The surface this nanobody covered on bacteriophage lambda head decoration protein D was a patch of short strands and loops, rich in valine, alanine and glycine and interspersed with aspartates and an arginine. It offered small hydrophobic side chains, accessible backbone and several charges.

Target sequence: MSTWRIGPEVAFAQLEATIARADAGSGRARVRLHTTARPTTIAGAAGGTPQAEIVLAKPCASIVNGALVWHAEDAGGALVMVAGVPRWGVWIGASGIVVSEGSVTDADHVGDFRVVGGTTPEGDDSPLLLAGGLVVLAASALT

Starting nanobody: DVQLQASGGGSVQAGGSLRLSCVASQNIERFLFMGWYRQVPGSQRERVALIAGTITIYAGSVEGRFTISRDNAKNSIYLQMNNLKPEDSAVYYCRAESARPYWGQGTQVTVSS

In silico complex, binder last:
Amino acid sequence: MSTWRIGPEVAFAQLEATIARADAGSGRARVRLHTTARPTTIAGAAGGTPQAEIVLAKPCASIVNGALVWHAEDAGGALVMVAGVPRWGVWIGASGIVVSEGSVTDADHVGDFRVVGGTTPEGDDSPLLLAGGLVVLAASALT
Amino acid sequence: DVQLQASGGGSVQAGGSLRLSCVASQNIERFLFMGWYRQVPGSQRERVALIAGTITIYAGSVEGRFTISRDNAKNSIYLQMNNLKPEDSAVYYCRAESARPYWGQGTQVTVSS
Repeated sequence: MSTWRIGPEVAFAQLEATIARADAGSGRARVRLHTTARPTTIAGAAGGTPQAEIVLAKPCASIVNGALVWHAEDAGGALVMVAGVPRWGVWIGASGIVVSEGSVTDADHVGDFRVVGGTTPEGDDSPLLLAGGLVVLAASALT
Repeated sequence: DVQLQASGGGSVQAGGSLRLSCVASQNIERFLFMGWYRQVPGSQRERVALIAGTITIYAGSVEGRFTISRDNAKNSIYLQMNNLKPEDSAVYYCRAESARPYWGQGTQVTVSS
């Protein structure tokens, strides 16, 4: 198992490069939310019917004080297509590549993707989203 | 460097109403969300209401009684609190989040029976 640690200037540069790669192509980057079990491989993260798809602008995100601030194309929120509690999310680049996948929580918890759009059930840290409702993506600390 | 100033707290009898205000030092359209939290001494700060884009969310204990609203021209959010109960007594804090959370100073709400 690797024990490398990355210096902050290099981590920042890597994140800038990640954003640039995510924006490469004619399409738009997006974050998809899923209610299913989290995939065991990054290759599996591209499949399945998403609960919601948050389409991003270009640039798809900015780095502010070490956090990713997402730039949703529709700041009012993205449509929730499938009811349920999101269990994982995936950042898909403009060209269709998988950039990263991670956990999902509400904005009061520290998931990889943090969302606002519903009420978190007792004993959970991710909100129940309703079909036909809207969801907004809060800042992420991806490094 | 975002400053939030909450006001409008006070004492009221059960069944009464109060309106809290929170004024931001920056254009509030820049925040991903804003909201109100409350805290009773000895307890964790709890979410009361959030506003994000076109979405409003309420704690179950206040739904139907409290209304969060936003006035972009005044860089403010509000919490209209109706039919207040002694259980609503707490210090109320406003929150705004962009890259990180910003918190206002609390405003005390006291509801007597």

All structures and binding outcomes here were computed, and none was measured. Numbering runs sequentially along each chain rather than following an antibody scheme.

In the starting model, the binder's CDR2 residues Ala52, Ile55 and Ile57 covered target Val116 to Gly118 and Leu134 to Val136, with Leu32 and Phe33 of CDR1 alongside. Framework Arg47 formed salt bridges with target Asp106 and Asp108, and binder Tyr37 and Arg95 also engaged the latter. In CDR3, Glu97 paired with target Arg114. Each variant carried substitutions in the parent, the best nanobody up to that point, and replaced it only by doing better.

Leu32Phe + Ala52Leu + Ile57Ser came out far behind in the prediction. In the parent, Leu32 had touched target Val69, Ala138 and Ala139, Ala52 had sat against target Val116 and Val136, and Ile57 had lain along target Val116 to Gly118. The variant could not be placed reliably. Crowding at 32 or 52 and lost packing at 57 were all plausible causes.

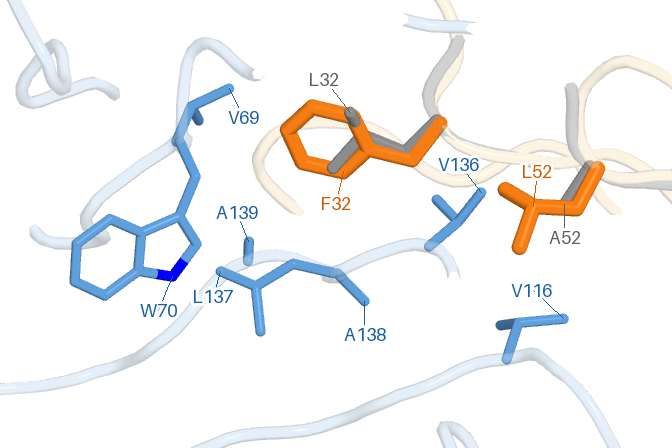
Leu32Phe and Ala52Leu are laid onto the parent's pose near target Val69, Val116, Val136 and Ala138, with old side chains gray, new ones orange and target residues blue. These views use one predicted model apiece and draw its polar contacts as dashes; the description keeps to bonds found in a majority of the models.

Leu50Phe sent computed binding sharply down. This CDR2 leucine had only grazed target Val116, yet with phenylalanine no convincing complex emerged. Light contact need not mean spare room, and the rigid ring may have disturbed either the interface or the binder's own packing.

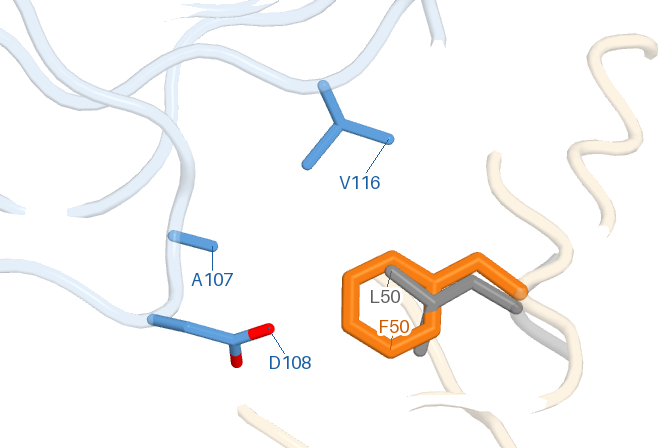
Leu50Phe is shown with target Ala107, Asp108 and Val116.

Leu32Ile was favored by the calculation and became the parent. Isoleucine kept the contacts with target Ala138 and Ala139 but gave up Val69. Branching nearer the backbone may have suited CDR1, though the contacts themselves did not explain the gain.

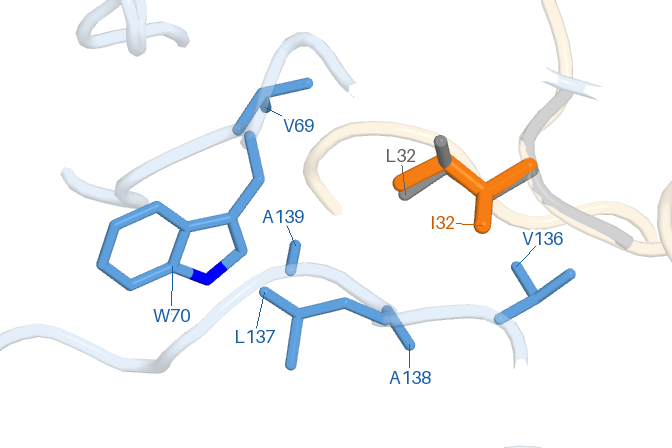
Leu32Ile is shown beside target Val69, Ala138 and Ala139.

Ile57Tyr + Tyr58Leu + Ser98Leu was expected to be a weaker binder. Tyr57 rested on target Thr119, leaving the Val116 to Gly118 stretch that isoleucine had covered, and Leu58 lost the old tyrosine's faint touch on that threonine. Binder Ile55 also came away from target Gly117 and Val136. In CDR3, Leu98 packed against target Val69, which serine had merely brushed, but the CDR2 losses apparently mattered more.

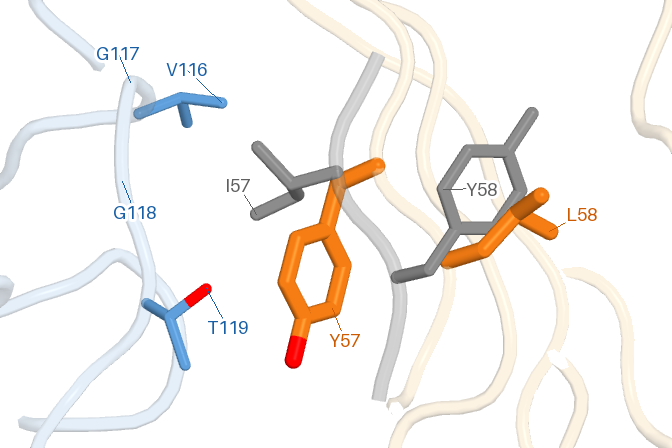
Ile57Tyr and Tyr58Leu are shown along target Val116 to Thr119.

With Thr54Arg, computed binding went up by a wide margin, and the substitution was carried forward. The CDR2 threonine had made a backbone-to-backbone hydrogen bond with target Gly76 and also bonded to it through its hydroxyl. Arginine kept the backbone bond, packed against target Gly76 and Leu134, and reached target Asp74 to form a salt bridge. A long aliphatic stem with a positive tip probably suited this mix of nonpolar surface and nearby acid.

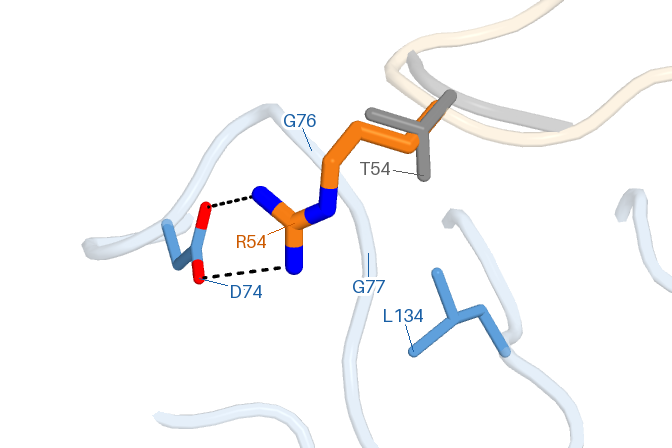
Thr54Arg is shown with target Asp74, Gly76 and Leu134.

Phe33Ile left the prediction essentially level and was not kept. The CDR1 ring had touched target Ala107 and Val116. Isoleucine held only the valine, which binder Ile55 now contacted too, so an aromatic side chain seemed dispensable here.

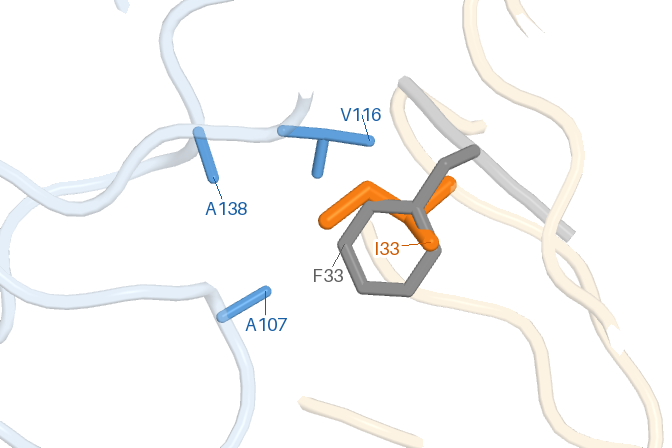
Phe33Ile is shown near target Ala107, Val116 and Ala138.

The calculation strongly disfavored Ala52Met. Alanine's methyl group had nestled against target Val116 and Val136, and with methionine the binder found no dependable position. The likely reason was a space too tight for a long side chain, which would also fit the earlier variant containing Leu52.

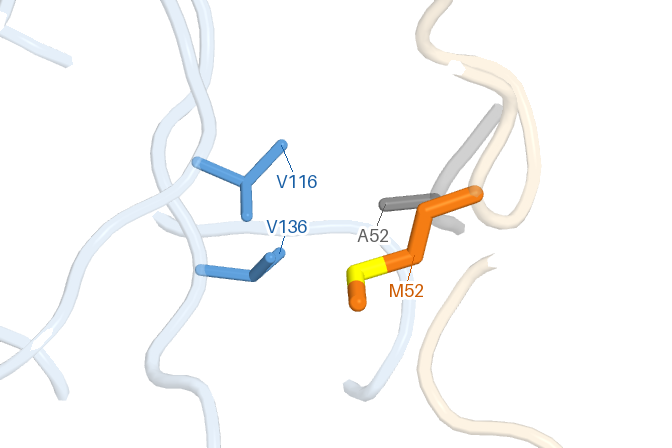
Ala52Met is shown against target Val116 and Val136.

Ile55Phe + Tyr58Ser + Glu97Gln was expected to be a much weaker binder. In the parent, Ile55 had packed against target Gly117 and Leu134 to Val136, Tyr58 had skimmed target Thr119, and Glu97 had paired with target Arg114. A bulky ring at 55 or the loss of charge at 97 could each have hurt, but there was no trustworthy model of the complex and no way to separate the effects.

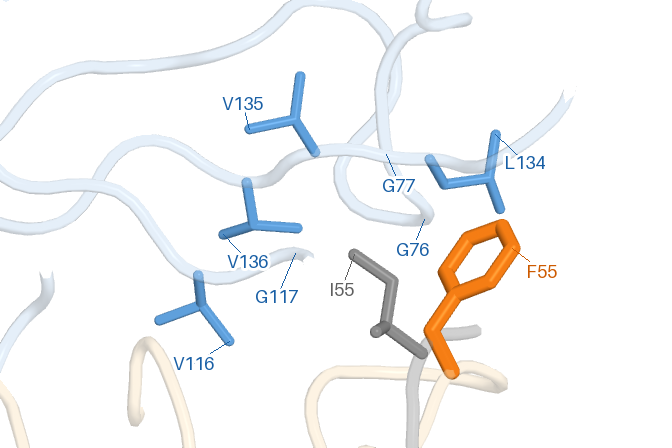
Ile55Phe is laid onto the parent's pose among target Gly117, Leu134, Val135 and Val136.

Gly53His + Arg54Thr + Ile55Gln fell far behind in the prediction. His53 packed against target Ala75 and Gly76, which glycine had hardly reached, but Thr54 made no lasting contact, forfeiting target Asp74 and Gly76. Gln55 touched target Leu134 and hydrogen-bonded to its backbone, in place of isoleucine's broader packing. Binder Ala52 also lost target Val116 and Val136, and Ile57 lost target Gly118, suggesting that much of CDR2 had been unseated.

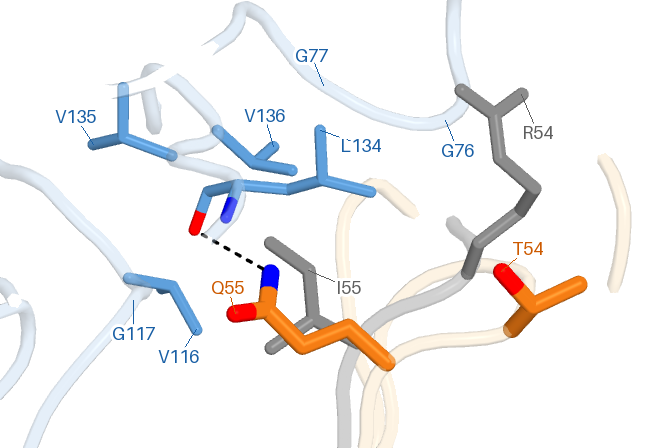
Ile55Gln and Arg54Thr are shown with target Gly76, Gly117 and Leu134 to Val136.

Tyr58Leu made no appreciable difference to computed binding, and the parent stood. Both side chains only brushed target Thr119. This suggested that the same substitution had contributed little to the loss when it accompanied Tyr57 and Leu98.

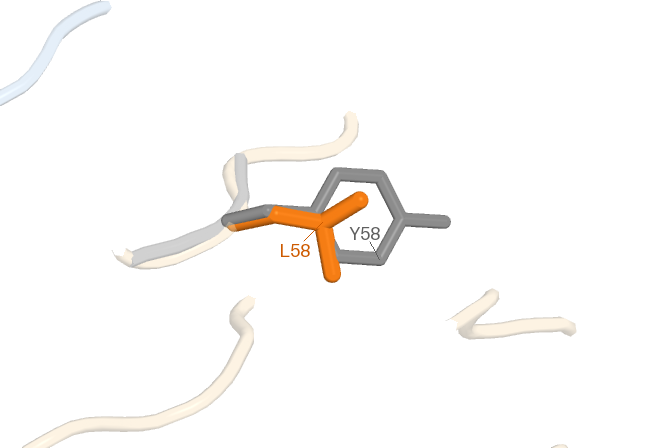
Tyr58Leu is shown with no target residue close enough to be drawn.

Ile55Leu came out about even in the prediction and was not adopted. Leucine retained target Gly117, Leu134 and Val135 while trading Val136 for Val116. An aliphatic side chain of the same size could apparently do the same job.

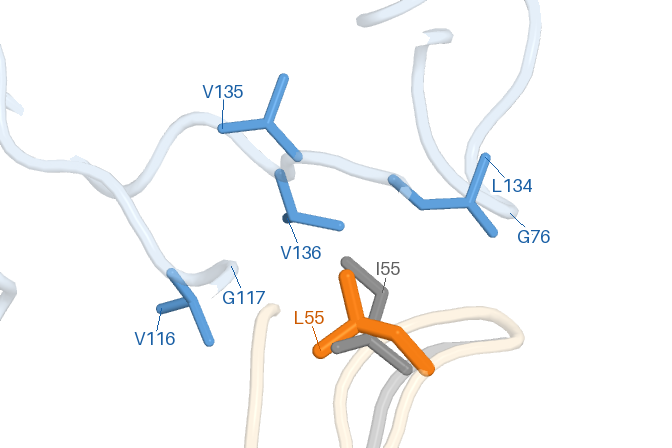
Ile55Leu is shown among target Val116, Gly117 and Leu134 to Val136.

Ile55Tyr + Ile57Val + Tyr58Ala was heavily disfavored by the calculation, which gave no reliable binding arrangement. The two isoleucines had together covered target Val116 to Gly118 and Leu134 to Val136. As with Phe55, a ring may have fitted poorly there, although the shorter side chains at 57 and 58 could have contributed.

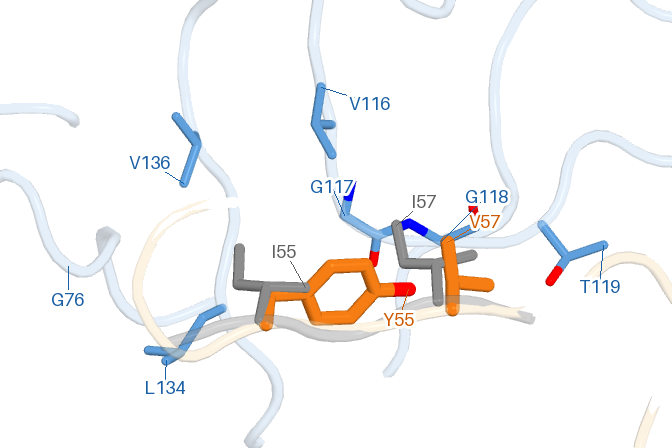
Ile55Tyr and Ile57Val are shown near target Val116 to Thr119, Leu134 and Val136.

Phe33Ile + Ser98Tyr + Ala99Ser came out ahead in the prediction, and all three passed into the parent. Where Ser98 had only grazed target Val69 and Ala139, tyrosine packed against target Val64 and Val69. Ser99 kept alanine's contact with target Val64 and added a hydrogen bond to target Asn65. Ile33 again held target Val116 without Ala107, while binder Ile55 gained target Val116 and Ile32 lost target Ala138. Since Phe33Ile alone had been neutral, the CDR3 pair probably supplied the gain, though neither member was tested singly.

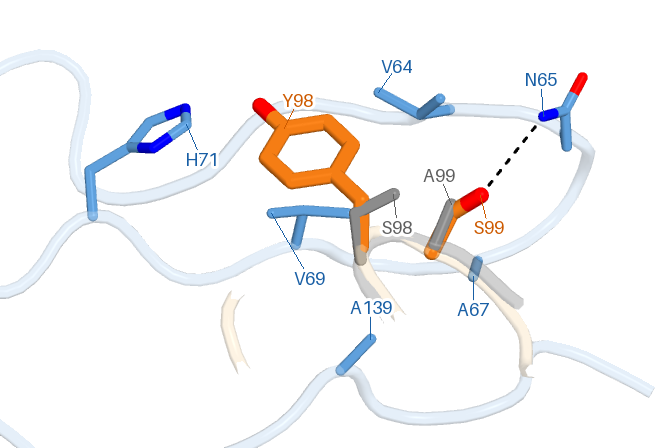
Ser98Tyr and Ala99Ser are shown with target Val64, Asn65 and Val69.

Ile55Pro brought computed binding down. Proline still touched target Leu134 and Val136 but lost Val116, Gly117 and Val135. Its compact ring probably could not span both target segments, and it may also have constrained the CDR2 backbone.

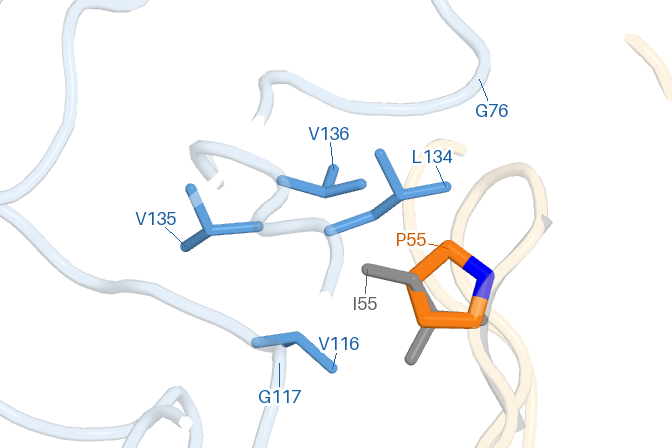
Ile55Pro is shown with target Val116, Gly117 and Leu134 to Val136.

Ile33Phe + Arg54His + Ile57Asn was disfavored by the calculation. Phe33 added target Ala107 and Ala138 to its contact with Val116. His54 stayed on target Gly76 but, being shorter than arginine and mostly neutral, made no salt bridge to target Asp74. Asn57 exchanged packing against target Gly117 and Gly118 for a hydrogen bond to the latter's backbone, and binder Arg47 lost target Asp106. The missing charge pairs and packing plausibly outweighed the new contacts.

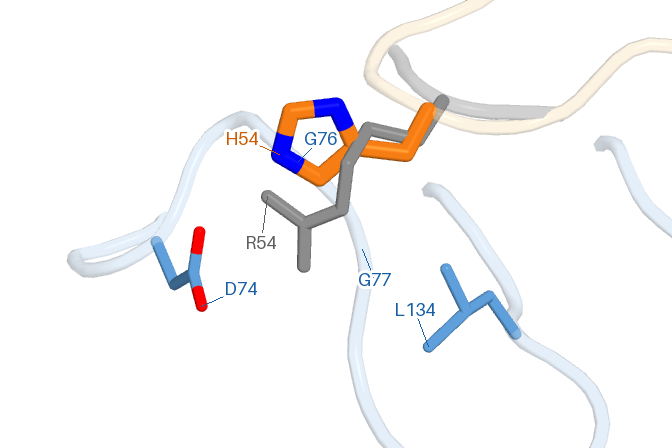
Arg54His is shown near target Asp74, Gly76 and Leu134.

The best design overall was therefore Leu32Ile + Phe33Ile + Thr54Arg + Ser98Tyr + Ala99Ser. Its interface was modelled with confidence, and it was expected to be a much stronger binder than the starting nanobody.

Final sequence: DVQLQASGGGSVQAGGSLRLSCVASQNIERFIIMGWYRQVPGSQRERVALIAGRITIYAGSVEGRFTISRDNAKNSIYLQMNNLKPEDSAVYYCRAEYSRPYWGQGTQVTVSS

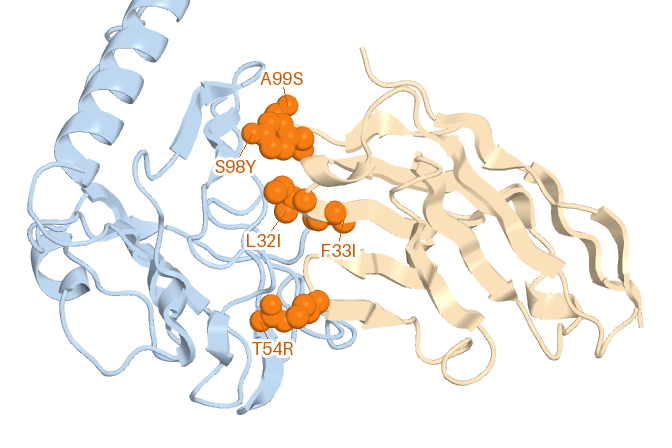
The whole final complex is shown with the target pale blue, the binder pale orange and the side chains that differ from the start as orange spheres.

Against this target, the predictions favored a close-fitting hydrophobic CDR2 over target Val116 to Gly118 and Leu134 to Val136: a small alanine at binder position 52, isoleucine or leucine at 55, and isoleucine at 57. Beside it they favored Arg54, which reached target Asp74 while keeping the backbone bond to Gly76. In CDR3 they favored Tyr98 together with Ser99, over target Val64, Asn65 and Val69. Binder Tyr37, Arg47, Arg95 and Glu97 maintained the polar network with target Asp106, Asp108 and Arg114, though none was tested alone. Isoleucine was preferred to leucine at binder position 32, while 33 and 58 each tolerated an aliphatic replacement. The clearest things to avoid were extra bulk at 50 or 52 and proline at 55. Aromatic or polar residues at 55 and replacements of Ile57 also accompanied predicted losses, but were only tried in combination.